# Designing a minibinder against a Bacillaceae acylphosphatase

A phenylalanine projects from a helix of our target, an acylphosphatase from Bacillaceae, just beyond a glycine-rich loop. That helix and loop, together with a second loop bearing a phenylalanine and a proline, form most of the site that a 76-residue minibinder covers. All structures and binding effects here are computed predictions, and none has been measured.

Target sequence: MGIGLWKEVIDVKRYHAIVSGRVQGVGFRFQAQMNAQTHDLTGWVRNKSNGDVELEIQGDPKNIETFFESLHTLRFPAKIKHIEQNEKEPLPHEKKFVIYH

Starting binder sequence: MSREEKIRAYLERFKKHNEKNLRIAKEKGMPKEAFIDIFLDFAEGLKRIKKEFNVSEELYLDFYIQLYELLLFFLQ

Computed backbone of the complex, before any changes:
Amino acid sequence: MGIGLWKEVIDVKRYHAIVSGRVQGVGFRFQAQMNAQTHDLTGWVRNKSNGDVELEIQGDPKNIETFFESLHTLRFPAKIKHIEQNEKEPLPHEKKFVIYH
Amino acid sequence: MSREEKIRAYLERFKKHNEKNLRIAKEKGMPKEAFIDIFLDFAEGLKRIKKEFNVSEELYLDFYIQLYELLLFFLQ
Repeated sequence: MGIGLWKEVIDVKRYHAIVSGRVQGVGFRFQAQMNAQTHDLTGWVRNKSNGDVELEIQGDPKNIETFFESLHTLRFPAKIKHIEQNEKEPLPHEKKFVIYH
Repeated sequence: MSREEKIRAYLERFKKHNEKNLRIAKEKGMPKEAFIDIFLDFAEGLKRIKKEFNVSEELYLDFYIQLYELLLFFLQ
């Protein structure tokens, strides 16, 4: 009984995002992976042929908020112009945050 | 600052950011592939800087070699 109550306070969300700007060739994917791992988030990140970075991120909504805030920290030479994000259904068995090539 | 001095300062900061990512990968005990991925990402970034700022071939190659030397240092 008590275990179920505290577990219900912790929910899981998933987002898809497209990040545009000077975001390829600047260590962005590695930074995203490290930030996701630090905050116990799962998902993936990849470079798109149009110069954008695409990612999906899943976990505790507060940690996801921190993850996106960390992307807005200007880490020279990266510069984000825009992030478009949309909520998606969580995946039940995702264990890692991976860089796709 | 002159144009050349600004470009060189930019490239030094760019190299330092690459080194920081390699150091994090080493601290995390990541596999060799992660170090190579960091290098290749920054090598592509250096190529973009060369085009954007019209960097001389000599200066470009100098920094490319420096990025590669950092990779080798962290892989030993």

The binder meets the target mainly with its first two helices. Helix 1 runs past the target's F76 and P77 and on to F30, while helix 2 lies along the target's Q24 to G27 loop. Each trial makes one mutation in the binder and compares the result with the working design, the best one so far.

## Trial 1: I65N

I65N is predicted to weaken binding greatly, and is discarded. I65 belongs to binder helix 3 and has no lasting contact with the target, yet with asparagine there the model cannot place the binder reliably. A plausible inference is that isoleucine supports the binder's own fold, which a polar amide would do poorly.

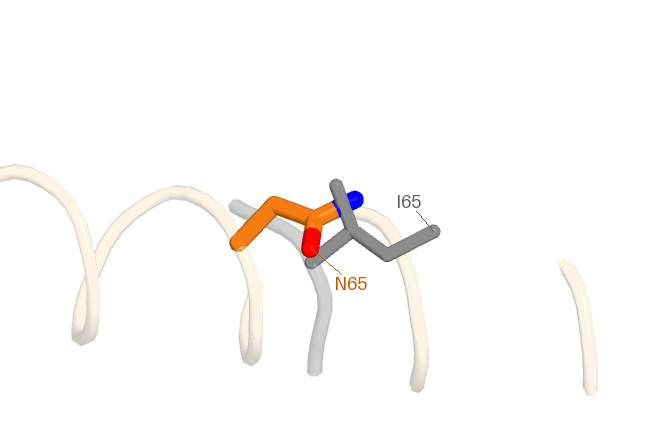
I65N, with the old side chain in gray and the new one in orange; target residues, blue in these close-ups, are too distant to appear here. Throughout, dashed lines are the polar contacts of just the one model drawn; the text counts only contacts that most of the models share.

## Trial 2: I38V

With I38V, predicted binding is essentially unchanged. Position 38, on helix 2, rests against the target's F30 as either isoleucine or valine. Losing a carbon appears tolerable in this setting but brings no benefit, so I38 stays.

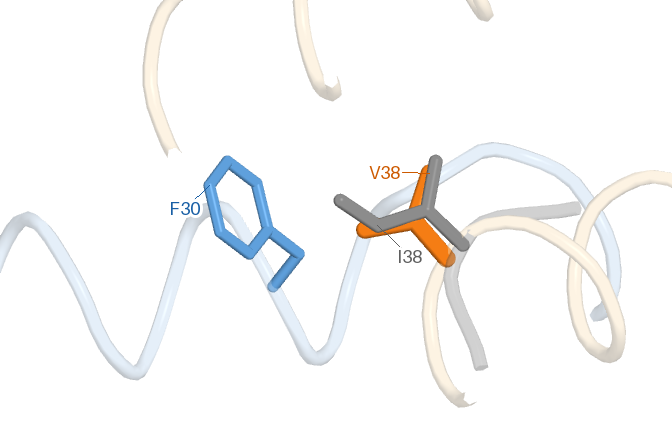
I38V next to the target's F30.

## Trial 3: G45L

G45L makes the binder much less likely to bind, by the model. G45, on helix 2, only grazes the target's G25, and the leucine variant has no dependable docked position. Glycine probably lets the helix approach the target loop closely, leaving no room for a large side chain. The working design keeps it.

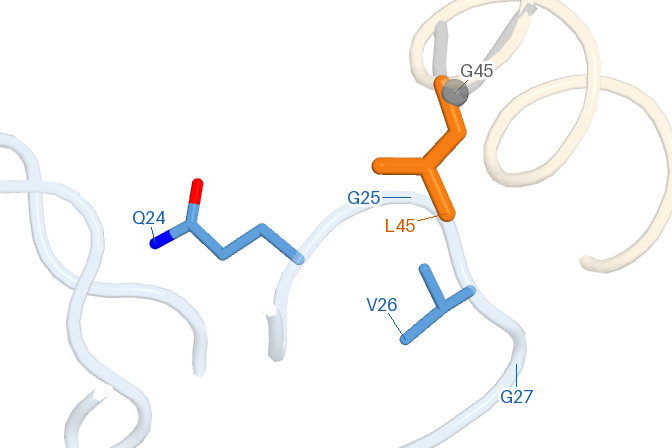
G45L laid onto the earlier design's pose, with the target's Q24, G25, V26 and G27.

## Trial 4: A25V

A25V is predicted to strengthen binding. Alanine at this helix 1 position already touches the target's F30, and valine keeps that contact with more nonpolar surface, which likely covers the ring better. The gain comes even though the binder's H17 loses its hydrogen bond to the backbone of the target's F76. V25 enters the working design.

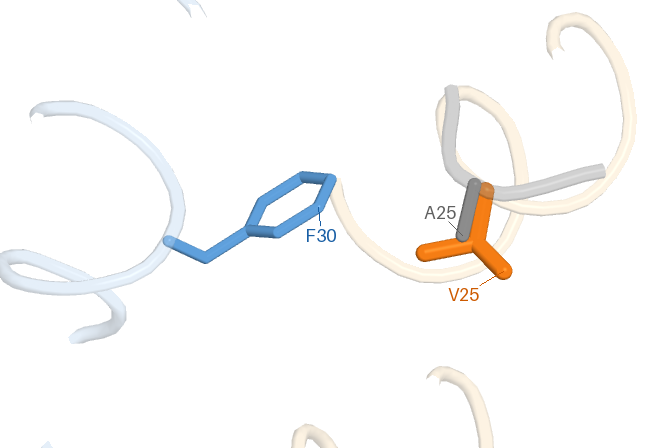
A25V next to the target's F30.

## Trial 5: I38V

I38V, now made alongside V25, is predicted to bind much worse and is dropped. Valine still meets the target's F30, and the binder's H17 even gains a backbone hydrogen bond and side-chain packing with the target's F76, so the contacts do not explain the decline. Since this mutation was neutral in trial 2, its effect may depend on what else surrounds F30.

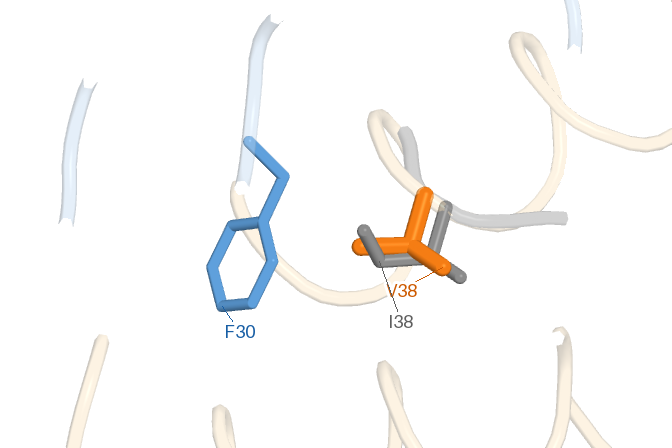
I38V in the design carrying V25, with the target's F30.

## Trial 6: R13W

R13W sharply weakens predicted binding. R13, on helix 1, leans against the target's F76, a contact that the long hydrocarbon stem of arginine can supply. With tryptophan, no trustworthy complex emerges. An aromatic partner might seem natural for F76, but the rigid indole may not fit where a flexible chain does. R13 is retained.

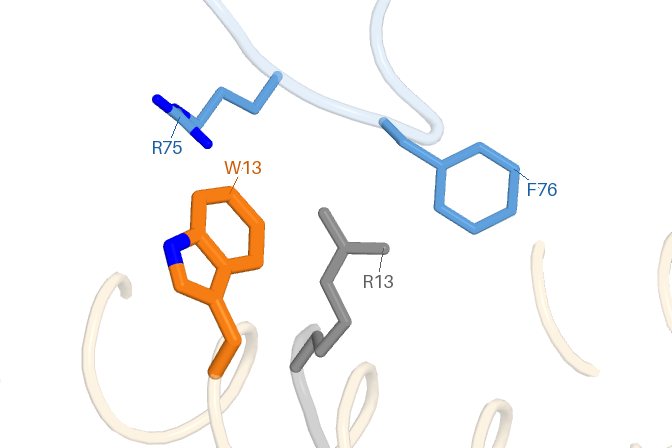
R13W near the target's R75 and F76.

## Trial 7: F14E

F14E leaves the binder far less likely to bind, by the model. In the working design, F14 of helix 1 nestles against the target's F76 and P77, whereas the glutamate variant cannot be docked with confidence. Replacing the ring probably removes useful hydrophobic contact and puts a charge against a nonpolar patch. The mutation is rejected.

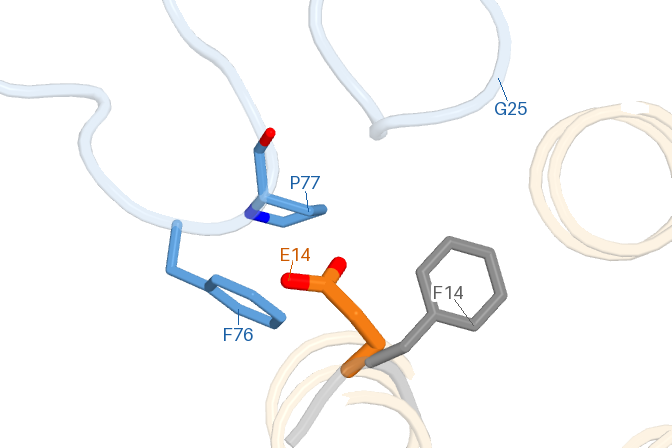
F14E laid onto the earlier design's pose, with the target's G25, F76 and P77.

## Trial 8: D41P

D41P is predicted to bind far worse, so D41 remains. From helix 2, this aspartate hydrogen-bonds to the backbone of the target's G25 and G27, sits against G25 and forms a salt bridge with R29. Acylphosphatases use this loop and arginine to hold phosphate, so a carboxylate is a natural partner. The proline variant has no reliable binding geometry. Proline both removes the charge and tends to disrupt helices, and this trial cannot separate the two effects.

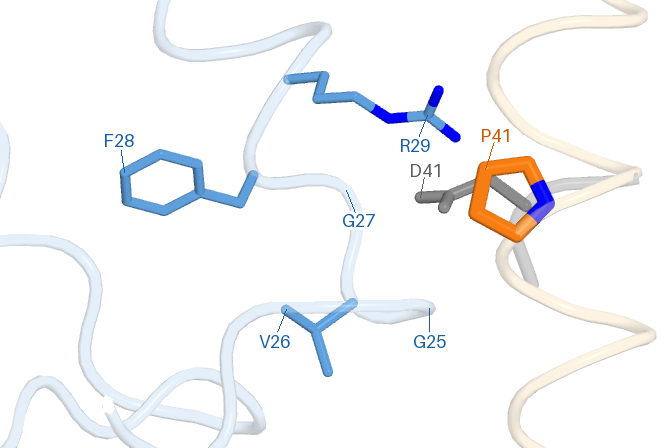
D41P laid onto the earlier design's pose, with the target's G25, V26, G27, F28 and R29.

## Trial 9: H17Y

H17Y has little effect on predicted binding. H17, on helix 1, hydrogen-bonds to the backbone of the target's V26 and touches P77. Tyrosine keeps only the P77 contact, suggesting either that the hydrogen bond is dispensable or that the larger ring compensates for it. The working design keeps H17.

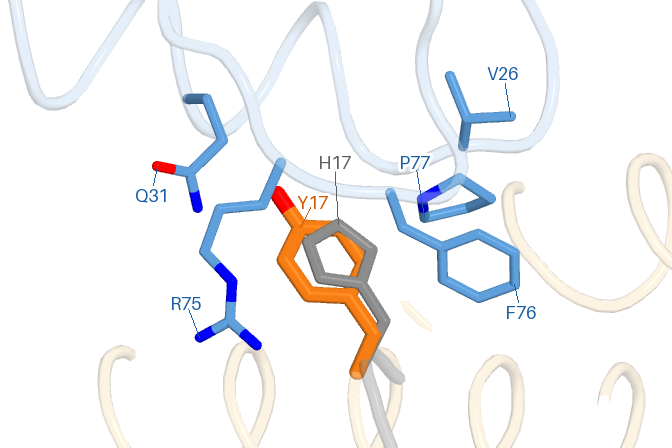
H17Y among the target's V26, Q31, R75, F76 and P77.

## Trial 10: N21L

With N21L the binder is more likely to bind, by the model. In the working design, N21 of helix 1 contacts the target's F30, while leucine reaches G27 and Q31 as well. A nonpolar side chain of this length seems to fill the space where the target's loop meets its helix, without the cost of burying an amide. L21 is carried forward.

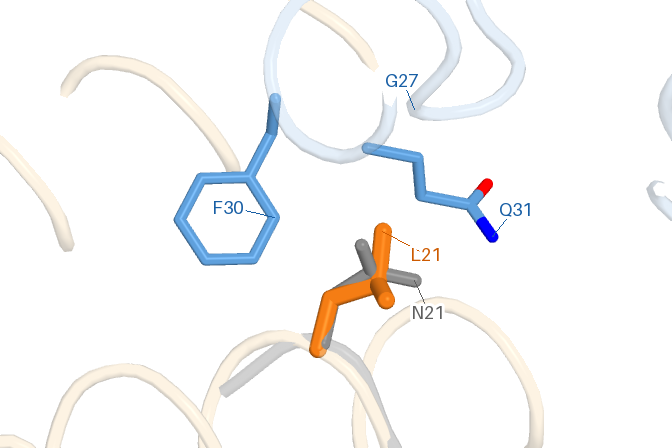
N21L with the target's G27, F30 and Q31.

## Trial 11: I38L

I38L is predicted to bind better and joins V25 and L21 in the working design. Both isoleucine and leucine lie against the target's F30, so the contacts alone do not account for the gain. Leucine branches farther from the backbone, which may fit the ring better, and it is also generally more comfortable in a helix.

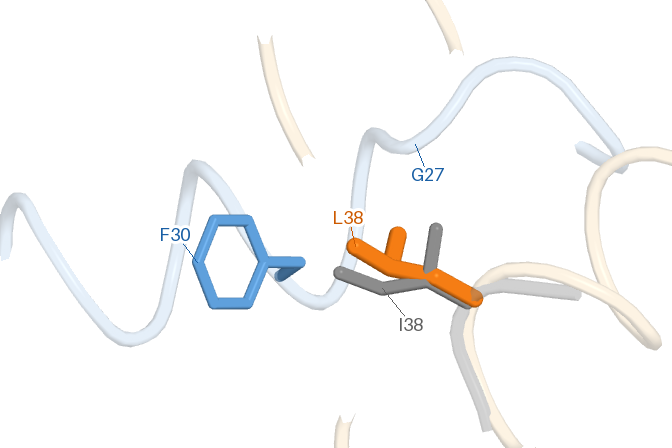
I38L with the target's G27 and F30.

## Trial 12: R48I

After R48I, the binder is about as likely to bind as before, by the model. R48, on helix 2, both touches and hydrogen-bonds to the target's Q24. Isoleucine preserves the touch but cannot make the bond, which therefore seems to add little. The mutation is not adopted.

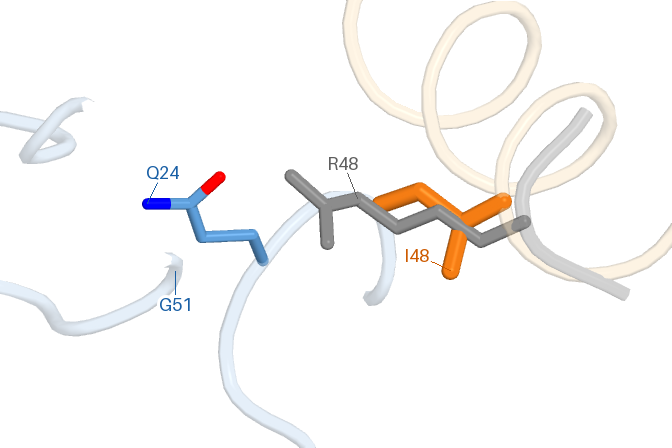
R48I near the target's Q24 and G51.

## Trial 13: F42W

F42W is predicted to weaken binding substantially. F42, on helix 2, covers the target's V26 and G27, and tryptophan extends that contact to P77. Elsewhere, the binder's H17 gains contact with the target's F76 but loses its hydrogen bond to V26, and the binder's L21 no longer reaches G27. The larger ring appears to disturb its neighbors in a tight space, so an added contact need not mean a better fit. F42 stays.

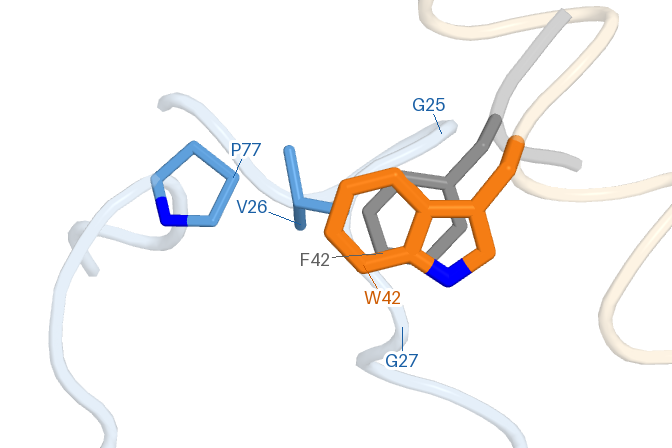
F42W with the target's G25, V26, G27 and P77.

## Trial 14: F14P

F14P is predicted to bind much worse and is set aside. F14 now rests on the target's P77, and with proline the model finds no convincing arrangement of the two proteins. Like glutamate in trial 7, proline takes away the aromatic ring, which points to a need for that large nonpolar surface. It may also distort helix 1.

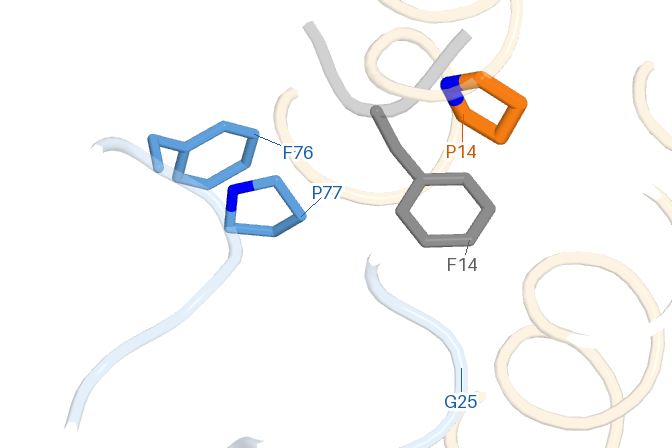
F14P laid onto the earlier design's pose, with the target's G25, F76 and P77.

## Trial 15: L21V

L21V makes the binder less likely to bind, by the model. Where leucine sits firmly against the target's G27, F30 and Q31, the shorter valine merely brushes F30 and Q31. A new hydrogen bond from the binder's D41 to the backbone of the target's V26 does not make up the difference. Taken with trial 10, this suggests that position 21 needs reach as well as hydrophobicity, and L21 is kept.

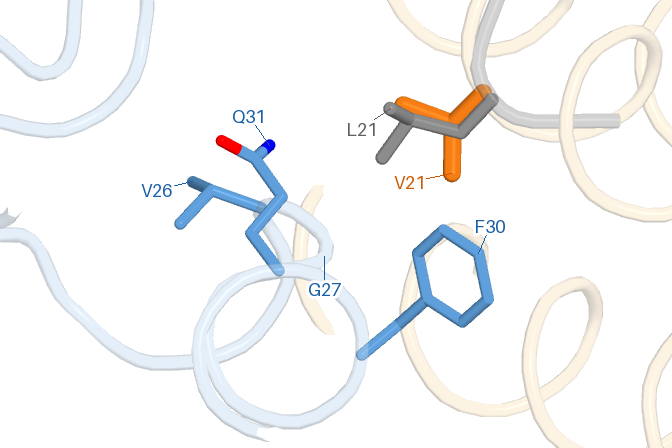
L21V with the target's V26, G27, F30 and Q31.

## Trial 16: R48S

R48S leaves predicted binding about where it was. Serine gives up both the hydrogen bond and the packing that arginine has with the target's Q24, and makes no persistent contact of its own. As in trial 12, position 48 appears to contribute little. The working design retains R48.

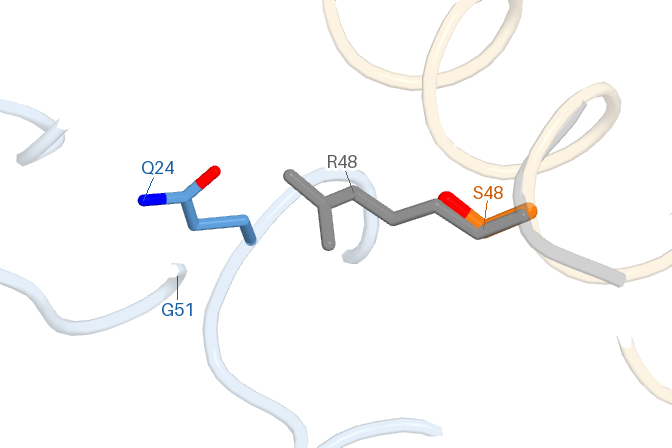
R48S near the target's Q24 and G51.

## Trial 17: F42Y

With F42Y, the binder is predicted to bind far worse. Phenylalanine lies over the target's V26 and G27, but adding a single hydroxyl leaves the model unable to settle on a complex. Tyrosine and tryptophan are both larger than phenylalanine and both carry a polar group, so this spot probably lacks spare room, a hydrogen-bonding partner, or both. The mutation is discarded.

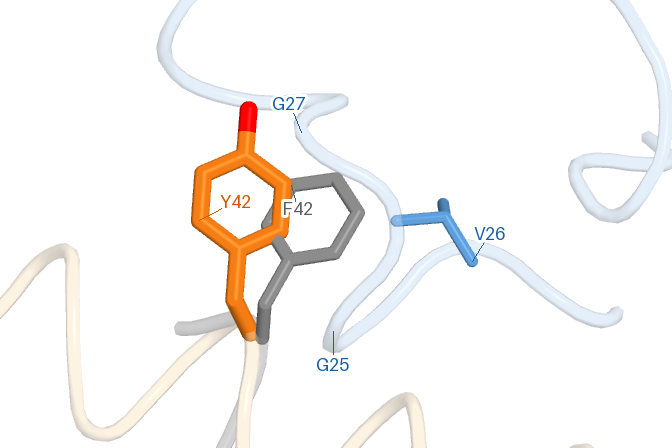
F42Y with the target's G25, V26 and G27.

## Trial 18: M30L

M30L is predicted neither to strengthen nor to weaken binding appreciably. The binder's M30, in the loop between helices 1 and 2, contacts the target's F30 and M34, while leucine touches only F30. The M34 contact thus seems to matter little from this position. M30 stays in the working design.

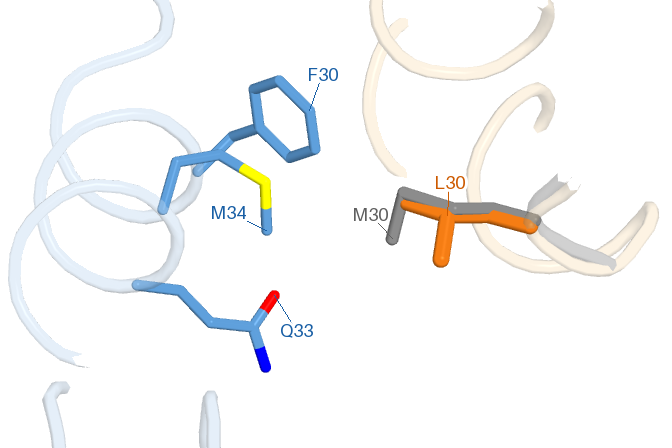
The binder's M30L mutation with the target's F30, Q33 and M34.

## The resulting design

The best design overall carries N21L, A25V and I38L. It is predicted to bind far better than the starting binder, and its interface is modelled with confidence.

Final binder sequence: MSREEKIRAYLERFKKHNEKLLRIVKEKGMPKEAFIDLFLDFAEGLKRIKKEFNVSEELYLDFYIQLYELLLFFLQ

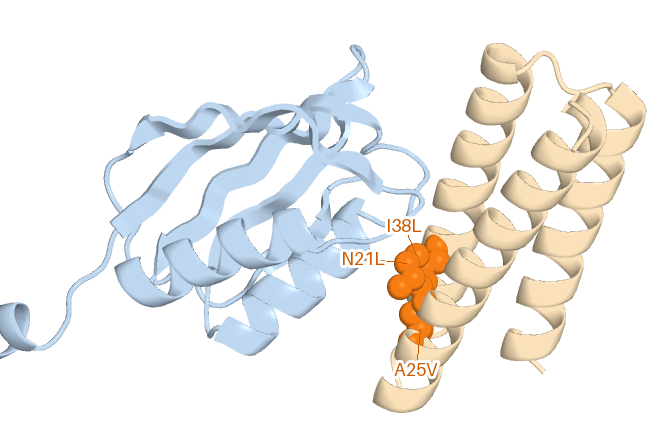
The whole final complex, with the target in pale blue, the binder in pale orange and the side chains that differ from the start as orange spheres.

## What this target wants from a binder

Above all, the predictions favor well-fitted aliphatic side chains around the target's F30. Every adopted mutation borders that ring: leucine at binder position 21, valine at 25 and leucine at 38. Shape matters, since valine is disfavored at 21 and, in the presence of V25, at 38.

Along the target's G25 to R29 stretch, the predictions favor keeping the binder's D41 for its backbone hydrogen bonds and salt bridge, F42 for its close nonpolar fit, and G45 for its small size. At the target's F76 and P77, they favor the binder's aromatic F14 and flexible R13. Positions 13, 41 and 45 each face only one drastic substitution here, so gentler alternatives remain open. Binder positions 17, 30 and 48 tolerate the replacements tried, without predicted gain.

The changes to avoid, by the model, are proline at the interface helix positions 14 and 41, a negative charge at 14, extra bulk at 13, 42 and 45, and a polar replacement for I65, which seems to support the binder without contacting the target.